Biochemist: The target is a bacterial chorismate mutase: MTEENPLLALRDKISALDEKLLALLAERRGLAVEVGKAKLASHRPVRDIDRERDLLERLMTIGKRHNLDAHYITRLFQLIIEDSVLTSKPCCSSI

The starting nanobody, numbered sequentially like the target, is: QVQLQESGGGLVQPGGSLRLSCAASGSTSNVVLYGWYRQDPGKGRELVALIWLTGYTGYAGSVKGRFTISRDNAKNTVYLEMSSLKPEDTAVYYCNAREIDDSGRKSSFWGQGTQVTVSS

In silico complex, binder last:
Amino acid sequence: MTEENPLLALRDKISALDEKLLALLAERRGLAVEVGKAKLASHRPVRDIDRERDLLERLMTIGKRHNLDAHYITRLFQLIIEDSVLTSKPCCSSI
Amino acid sequence: QVQLQESGGGLVQPGGSLRLSCAASGSTSNVVLYGWYRQDPGKGRELVALIWLTGYTGYAGSVKGRFTISRDNAKNTVYLEMSSLKPEDTAVYYCNAREIDDSGRKSSFWGQGTQVTVSS
């Protein structure tokens, strides 16, 4: 019995998606670093609460269209934003 | 639909403290965030602090380290703890709730406002 196992095939698909997710997160982190540099160069505020509100509201709206609840999306992007702050040096917010 | 009632405003000396309350009533199941805004005469409303349904918070740079937003889920009440108050904090303070329904439609609800006056 060495034929295709449906569970193993689904696990392979999930693993491929996880690899794509990591690549996208890495790309996003690189852009967050560039946003931080631009804010410093232009003397803009380190944190923009209005932009953060608009970003998370937009992400929740998008998530609802994909059957992802607002609580899940907010928790996910809180982690992503926290990472962006840590990697963009002490003086920058990378929202 | 959510309804909001602010309280706790008043007159305070510079360096003083106040606690604002925003009691939420009605249906709150679609509320994704609460915020405190403030408005000077002749100006638009300025966002001061946010609290998301997850408890994640955000603050305007002018109040960070002095103001704290919090929520008591059991009381359905949002607070703004204000300390080290300055004359420039004088404003009408408004509570805001933002909803996103199951279809992704956004709605925004406001309280009546509460006056904070910091006398120099």

Structural biologist: Every structure and binding outcome here is predicted rather than measured.

Biochemist: What happens in the first trial, with S29E, L53I, Y56R and D101S?

Structural biologist: The predicted effect is neutral, so the starting design remains the baseline. In CDR2, R56 trades tyrosine's hydrogen bonds to target R47 and E52 for a salt bridge with E82, perhaps an even exchange. Binder I53 keeps target H71 and adds A70, while positions 29 and 101 stay peripheral.

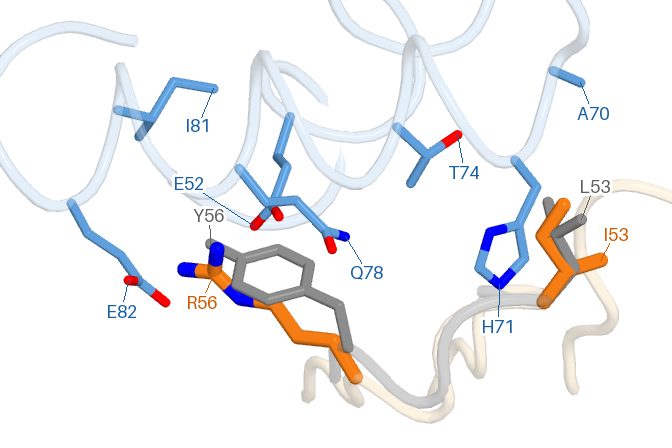
Y56R and L53I near target E52, A70, H71, Q78 and E82, with old side chains gray, new ones orange and target residues blue. Only one of the repeated predictions is pictured each time, with dashes for its possible hydrogen bonds; the text goes by what most predictions agree on, which may be fewer bonds.

Biochemist: And Y59F, also in CDR2?

Structural biologist: The modelled interface holds steady, and the baseline stays. Either ring only grazes target I49, so the hydroxyl seems to contribute little.

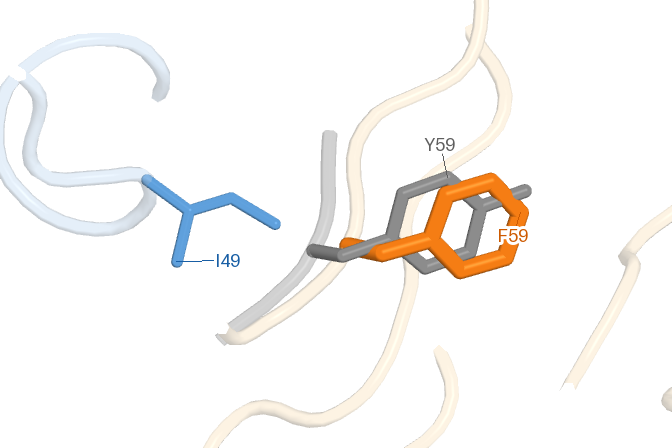
Y59F beside target I49.

Biochemist: What about V32Y, L33K, T54F and D101E together?

Structural biologist: The predicted effect is strongly negative, and the set is dropped. Previously, binder V32 rested against target M60, L33 against E57, and T54 against H71 and T74 while hydrogen-bonding to Q78. Now the nanobody cannot be placed reliably. The new rings may be too bulky, but no single change can be blamed.

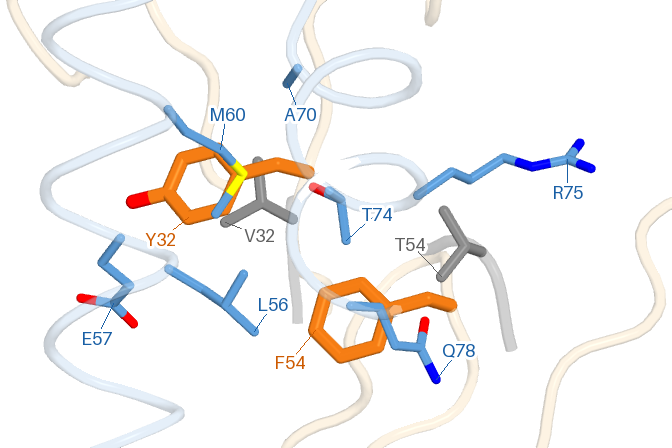
T54F and V32Y with target L56, E57, M60, A70, T74, R75 and Q78.

Biochemist: How does R98N fare, in CDR3?

Structural biologist: It is predicted to boost binding and becomes the baseline. Arginine formed a salt bridge with target E57 but also pressed against the positively charged R53. Asparagine hydrogen-bonds to E57, and binder K106 takes over the salt bridge. Removing a bulky guanidinium group from beside another arginine may help. Binder L53 also gains contact with target A70 and T74.

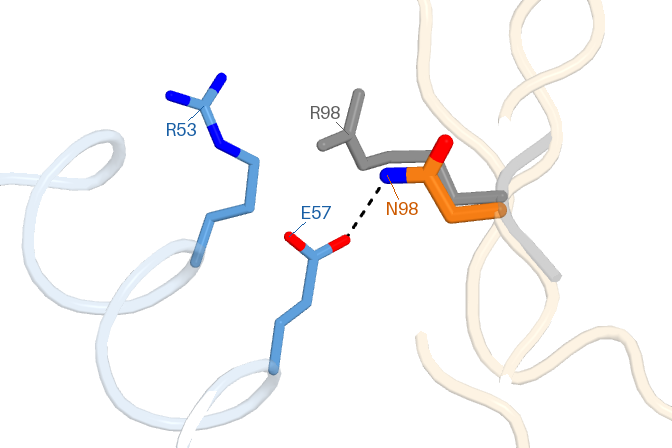
R98N with target R53 and E57.

Biochemist: Next come L33Y, Y56L, D101N and S103D.

Structural biologist: Their predicted effect is negligible, so none is kept. In CDR1, Y33 reaches target R53 and hydrogen-bonds to E57, but binder N98 loses its own bond to E57. Binder L56 stays against target Q78 while giving up R47 and E82. Gains and losses may cancel, with positions 101 and 103 remaining marginal.

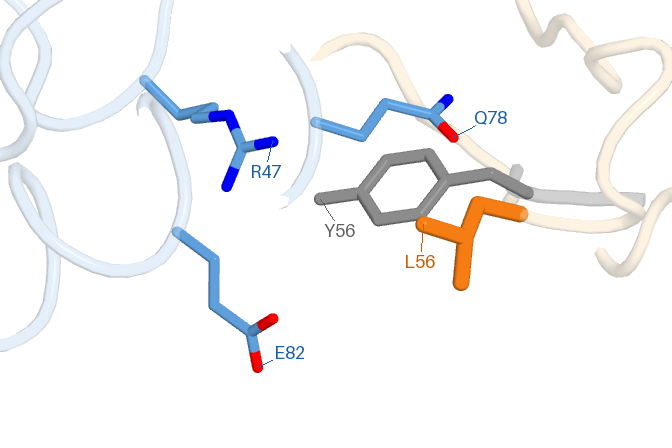
Y56L with target R47, Q78 and E82.

Biochemist: What does S103L do alone?

Structural biologist: The modelled interface is essentially unchanged, as is the baseline. Serine and leucine both just skim target R65, so this CDR3 position probably offers little surface for a hydrophobic group to bury.

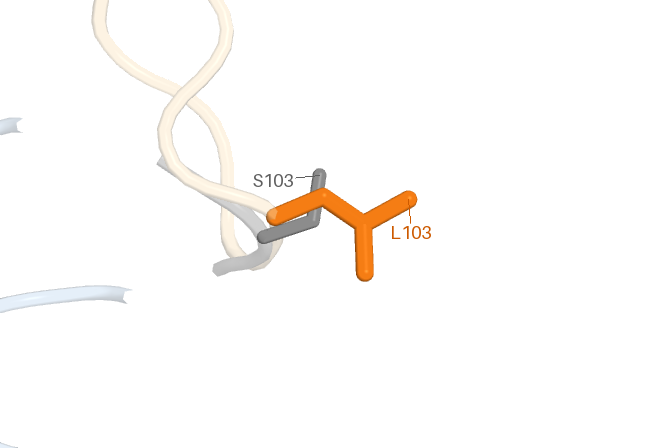
S103L, with no target residue near enough to draw.

Biochemist: And Y56W?

Structural biologist: The modelled interface improves, and we carry W56 forward. Tyrosine hydrogen-bonded to target R47 and lay against Q78 and E82. Tryptophan keeps Q78, reaches the hydrophobic L56 and I81, and hydrogen-bonds to E82. That mix of nonpolar and polar contact may outweigh losing both the R47 bond and binder T54's bond to Q78, though it doesn't show that a large ring is required.

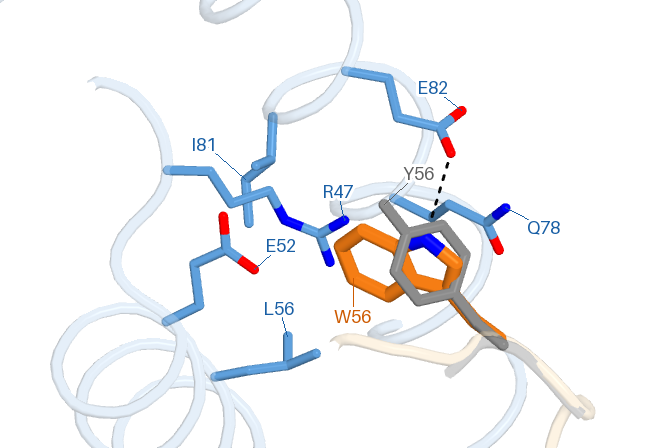
Y56W among target R47, E52, L56, Q78, I81 and E82.

Biochemist: What about I100M, in CDR3?

Structural biologist: The predicted effect is neutral, so the baseline keeps isoleucine. Methionine still covers target E57 and M60 but lets go of K64. Either nonpolar side chain appears to suit this spot.

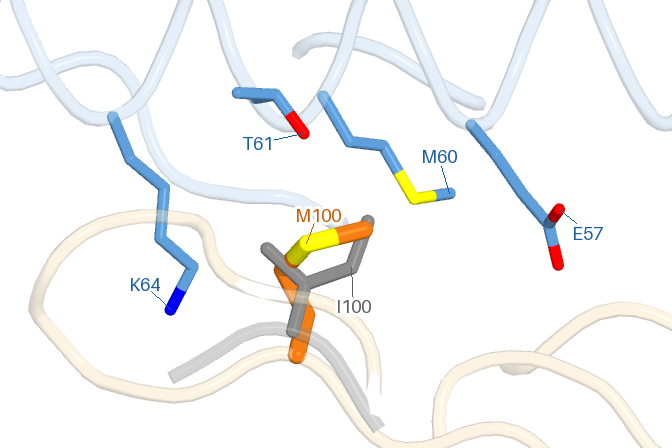
I100M with target E57, M60, T61 and K64.

Biochemist: How does L53P turn out?

Structural biologist: It is predicted to diminish binding and is discarded. The binder's leucine nestled against target A70, H71 and T74, whereas proline only brushes H71 and T74. Its shorter reach is a likely cause, and it may also constrain the CDR2 backbone.

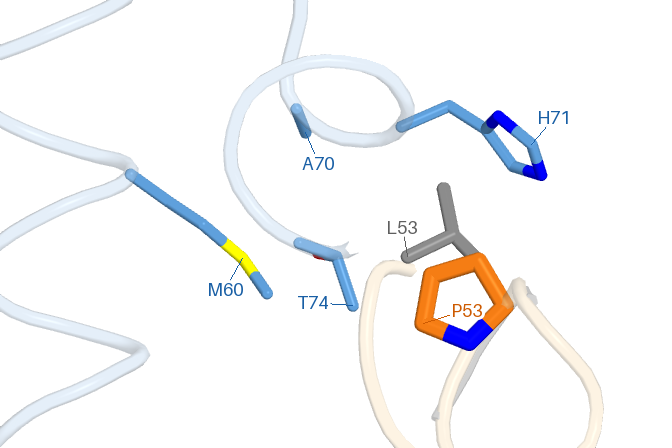
L53P with target M60, A70, H71 and T74.

Biochemist: Back at position 56, what does W56T do?

Structural biologist: The modelled interface is about as good as before, and W56 stays. Threonine gives up target L56, I81 and E82 but hydrogen-bonds to Q78, and binder T54 regains its bond there too. Those polar contacts may compensate, suggesting that size is not essential here.

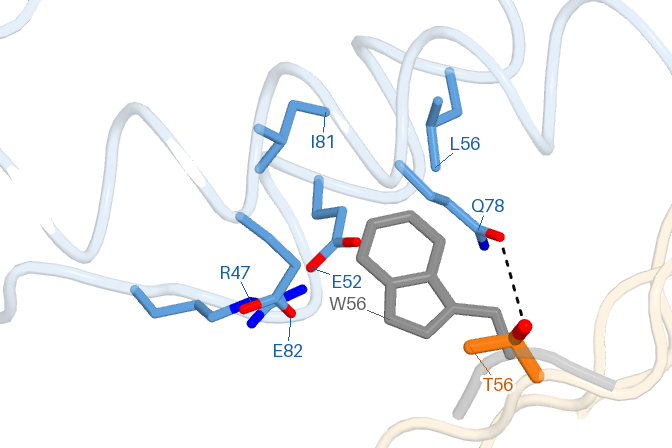
W56T among target R47, E52, L56, Q78, I81 and E82.

Biochemist: Then L50K, Y59N, D101E and S103M as a group?

Structural biologist: The modelled interface deteriorates, so we leave them out. Binder L50 lay against target R53. Lysine instead forms a salt bridge with E52 and a hydrogen bond to the I49 backbone, but sits near the like-charged R47, and binder L47 loses target D50. Repulsion and lost packing could outweigh the new bonds. The other changes are peripheral, yet this trial doesn't isolate L50K.

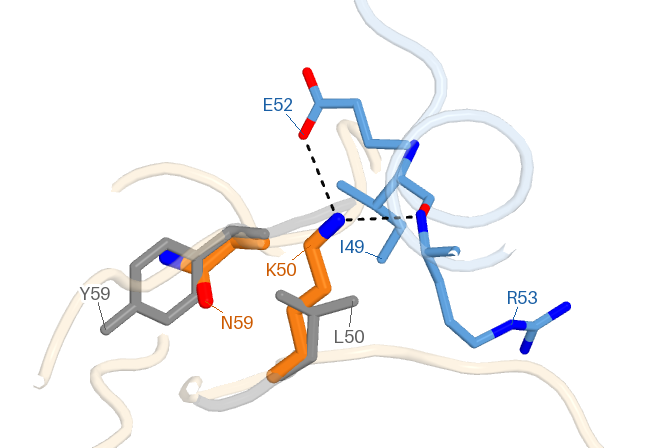
L50K and Y59N with target I49, E52 and R53.

Biochemist: What is the result of W52V?

Structural biologist: The predicted effect is negative, and the baseline keeps W52. This CDR2 tryptophan spans target R53, L56, E57, M60 and T74, while valine makes only glancing contact with L56 and T74. Neighboring contacts go too, binder L53 with target T74 and binder W56 with target I81. The broad ring probably anchors the middle of the interface.

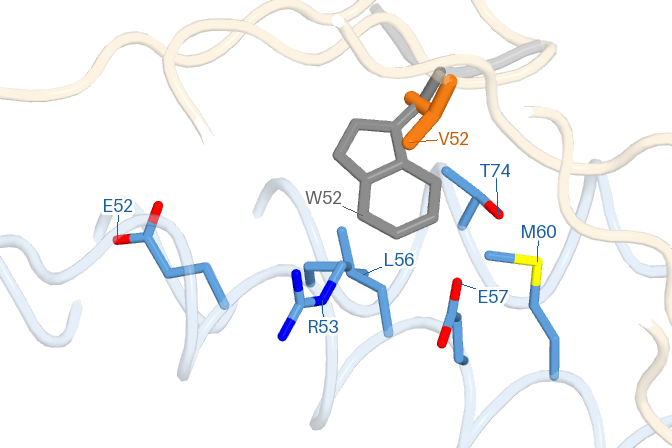
W52V among target E52, R53, L56, E57, M60 and T74.

Biochemist: And L53F?

Structural biologist: Phenylalanine is predicted to diminish binding, so leucine stays. It meets the same target residues, A70, H71 and T74, so its own contacts don't explain the result. However, binder W52 loses T74, T54 loses H71, and L47 loses target R53. In these surroundings, the ring may nudge its neighbors out of place.

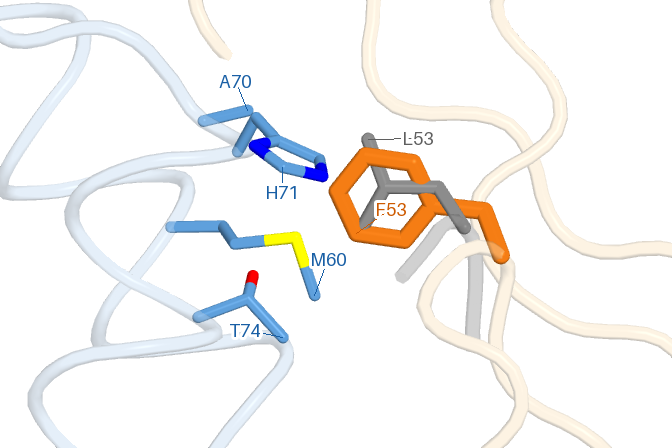
L53F with target M60, A70, H71 and T74.

Biochemist: What if L53F comes with G58L, I100M and K106R?

Structural biologist: Together their predicted effect is neutral, and the baseline stands. Binder F53 keeps leucine's partners, and again W52 loses target T74. Binder L58 lightly touches more of the target than glycine did, M100 lies against M60 and K64, and R106 preserves the salt bridge to E57. Something apparently offsets the phenylalanine, but the contacts don't reveal what.

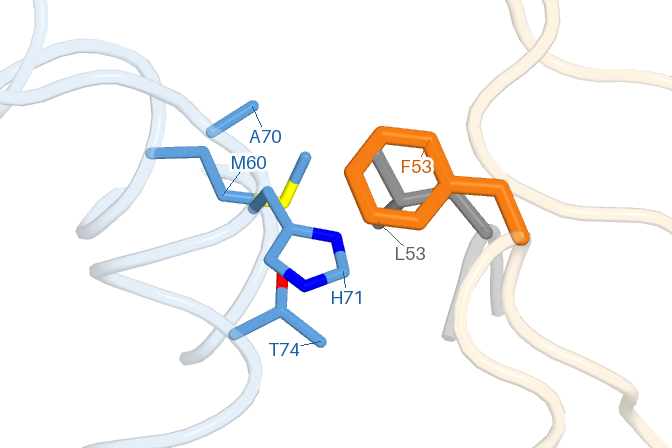
L53F, from the combined changes, with target M60, A70, H71 and T74.

Biochemist: How about N30D, N98K, I100M and K106L?

Structural biologist: The predicted effect is positive, and the whole set enters the baseline. The salt bridge to target E57 moves from binder position 106 to K98, replacing asparagine's hydrogen bond, while L106 rests against E57. Binder M100 keeps target M60 and K64 but leaves E57, and position 30 has no lasting contact before or after. No single change earns the credit. Since K98 sits near target R53, positive charge at 98 is apparently tolerable, and charge alone is unlikely to explain the R98N result.

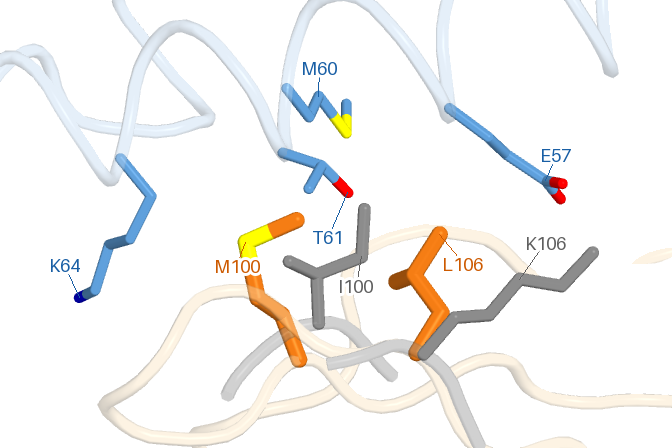
I100M and K106L with target E57, M60, T61 and K64.

Biochemist: And S103G?

Structural biologist: The modelled interface neither improves nor deteriorates, so serine remains. Both residues merely graze target K64, consistent with a position on the rim.

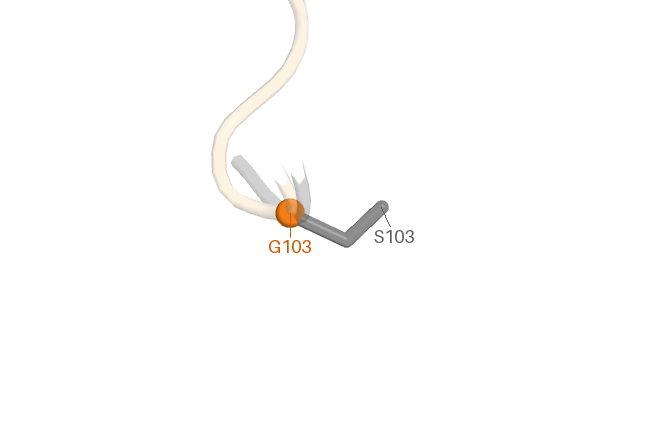
S103G, with no target residue close enough to show.

Biochemist: Which design comes out best overall?

Structural biologist: The one carrying N30D, Y56W, R98K, I100M and K106L. It is predicted to bind far better than the start, with moderate confidence in the modelled interface.

Its sequence is: QVQLQESGGGLVQPGGSLRLSCAASGSTSDVVLYGWYRQDPGKGRELVALIWLTGWTGYAGSVKGRFTISRDNAKNTVYLEMSSLKPEDTAVYYCNAKEMDDSGRLSSFWGQGTQVTVSS

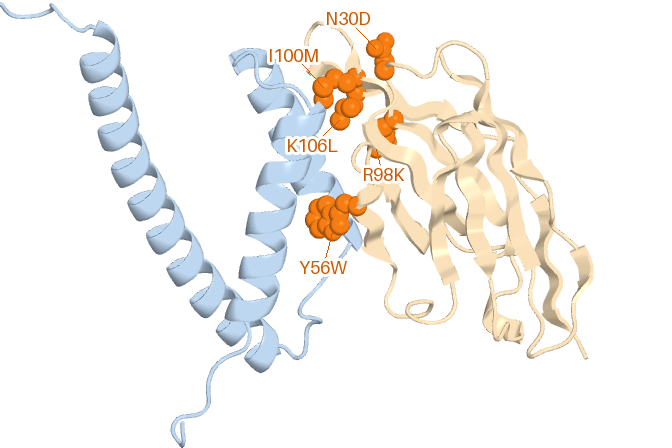
The final complex, with the target pale blue, the binder pale orange and side chains that differ from the start as orange spheres.

Biochemist: So what does this target want from a binder?

Structural biologist: The predictions favor nonpolar coverage of its helical surface, supported by well-placed polar contacts. In CDR2, that means a broad aromatic at 52 across target R53, L56, E57, M60 and T74, leucine at 53 against A70, H71 and T74, and a small threonine at 54. Position 56 does well with tryptophan reaching target I81 and E82, or comparably with threonine bonding to Q78.

In CDR3, they favor a salt bridge to target E57, best modelled with binder K98 alongside L106, and isoleucine or methionine at 100 against target M60. Binder V32 also covers M60, while Y37 hydrogen-bonds to target R53 and L33, L47 and L50 lie against it. Binder positions 59 and 103 seem to offer little.

The predictions argue against shrinking W52 to valine, proline at 53, or phenylalanine there on its own. Lysine at 50 and large rings at 32 and 54 also call for caution, although that evidence comes only from combined changes.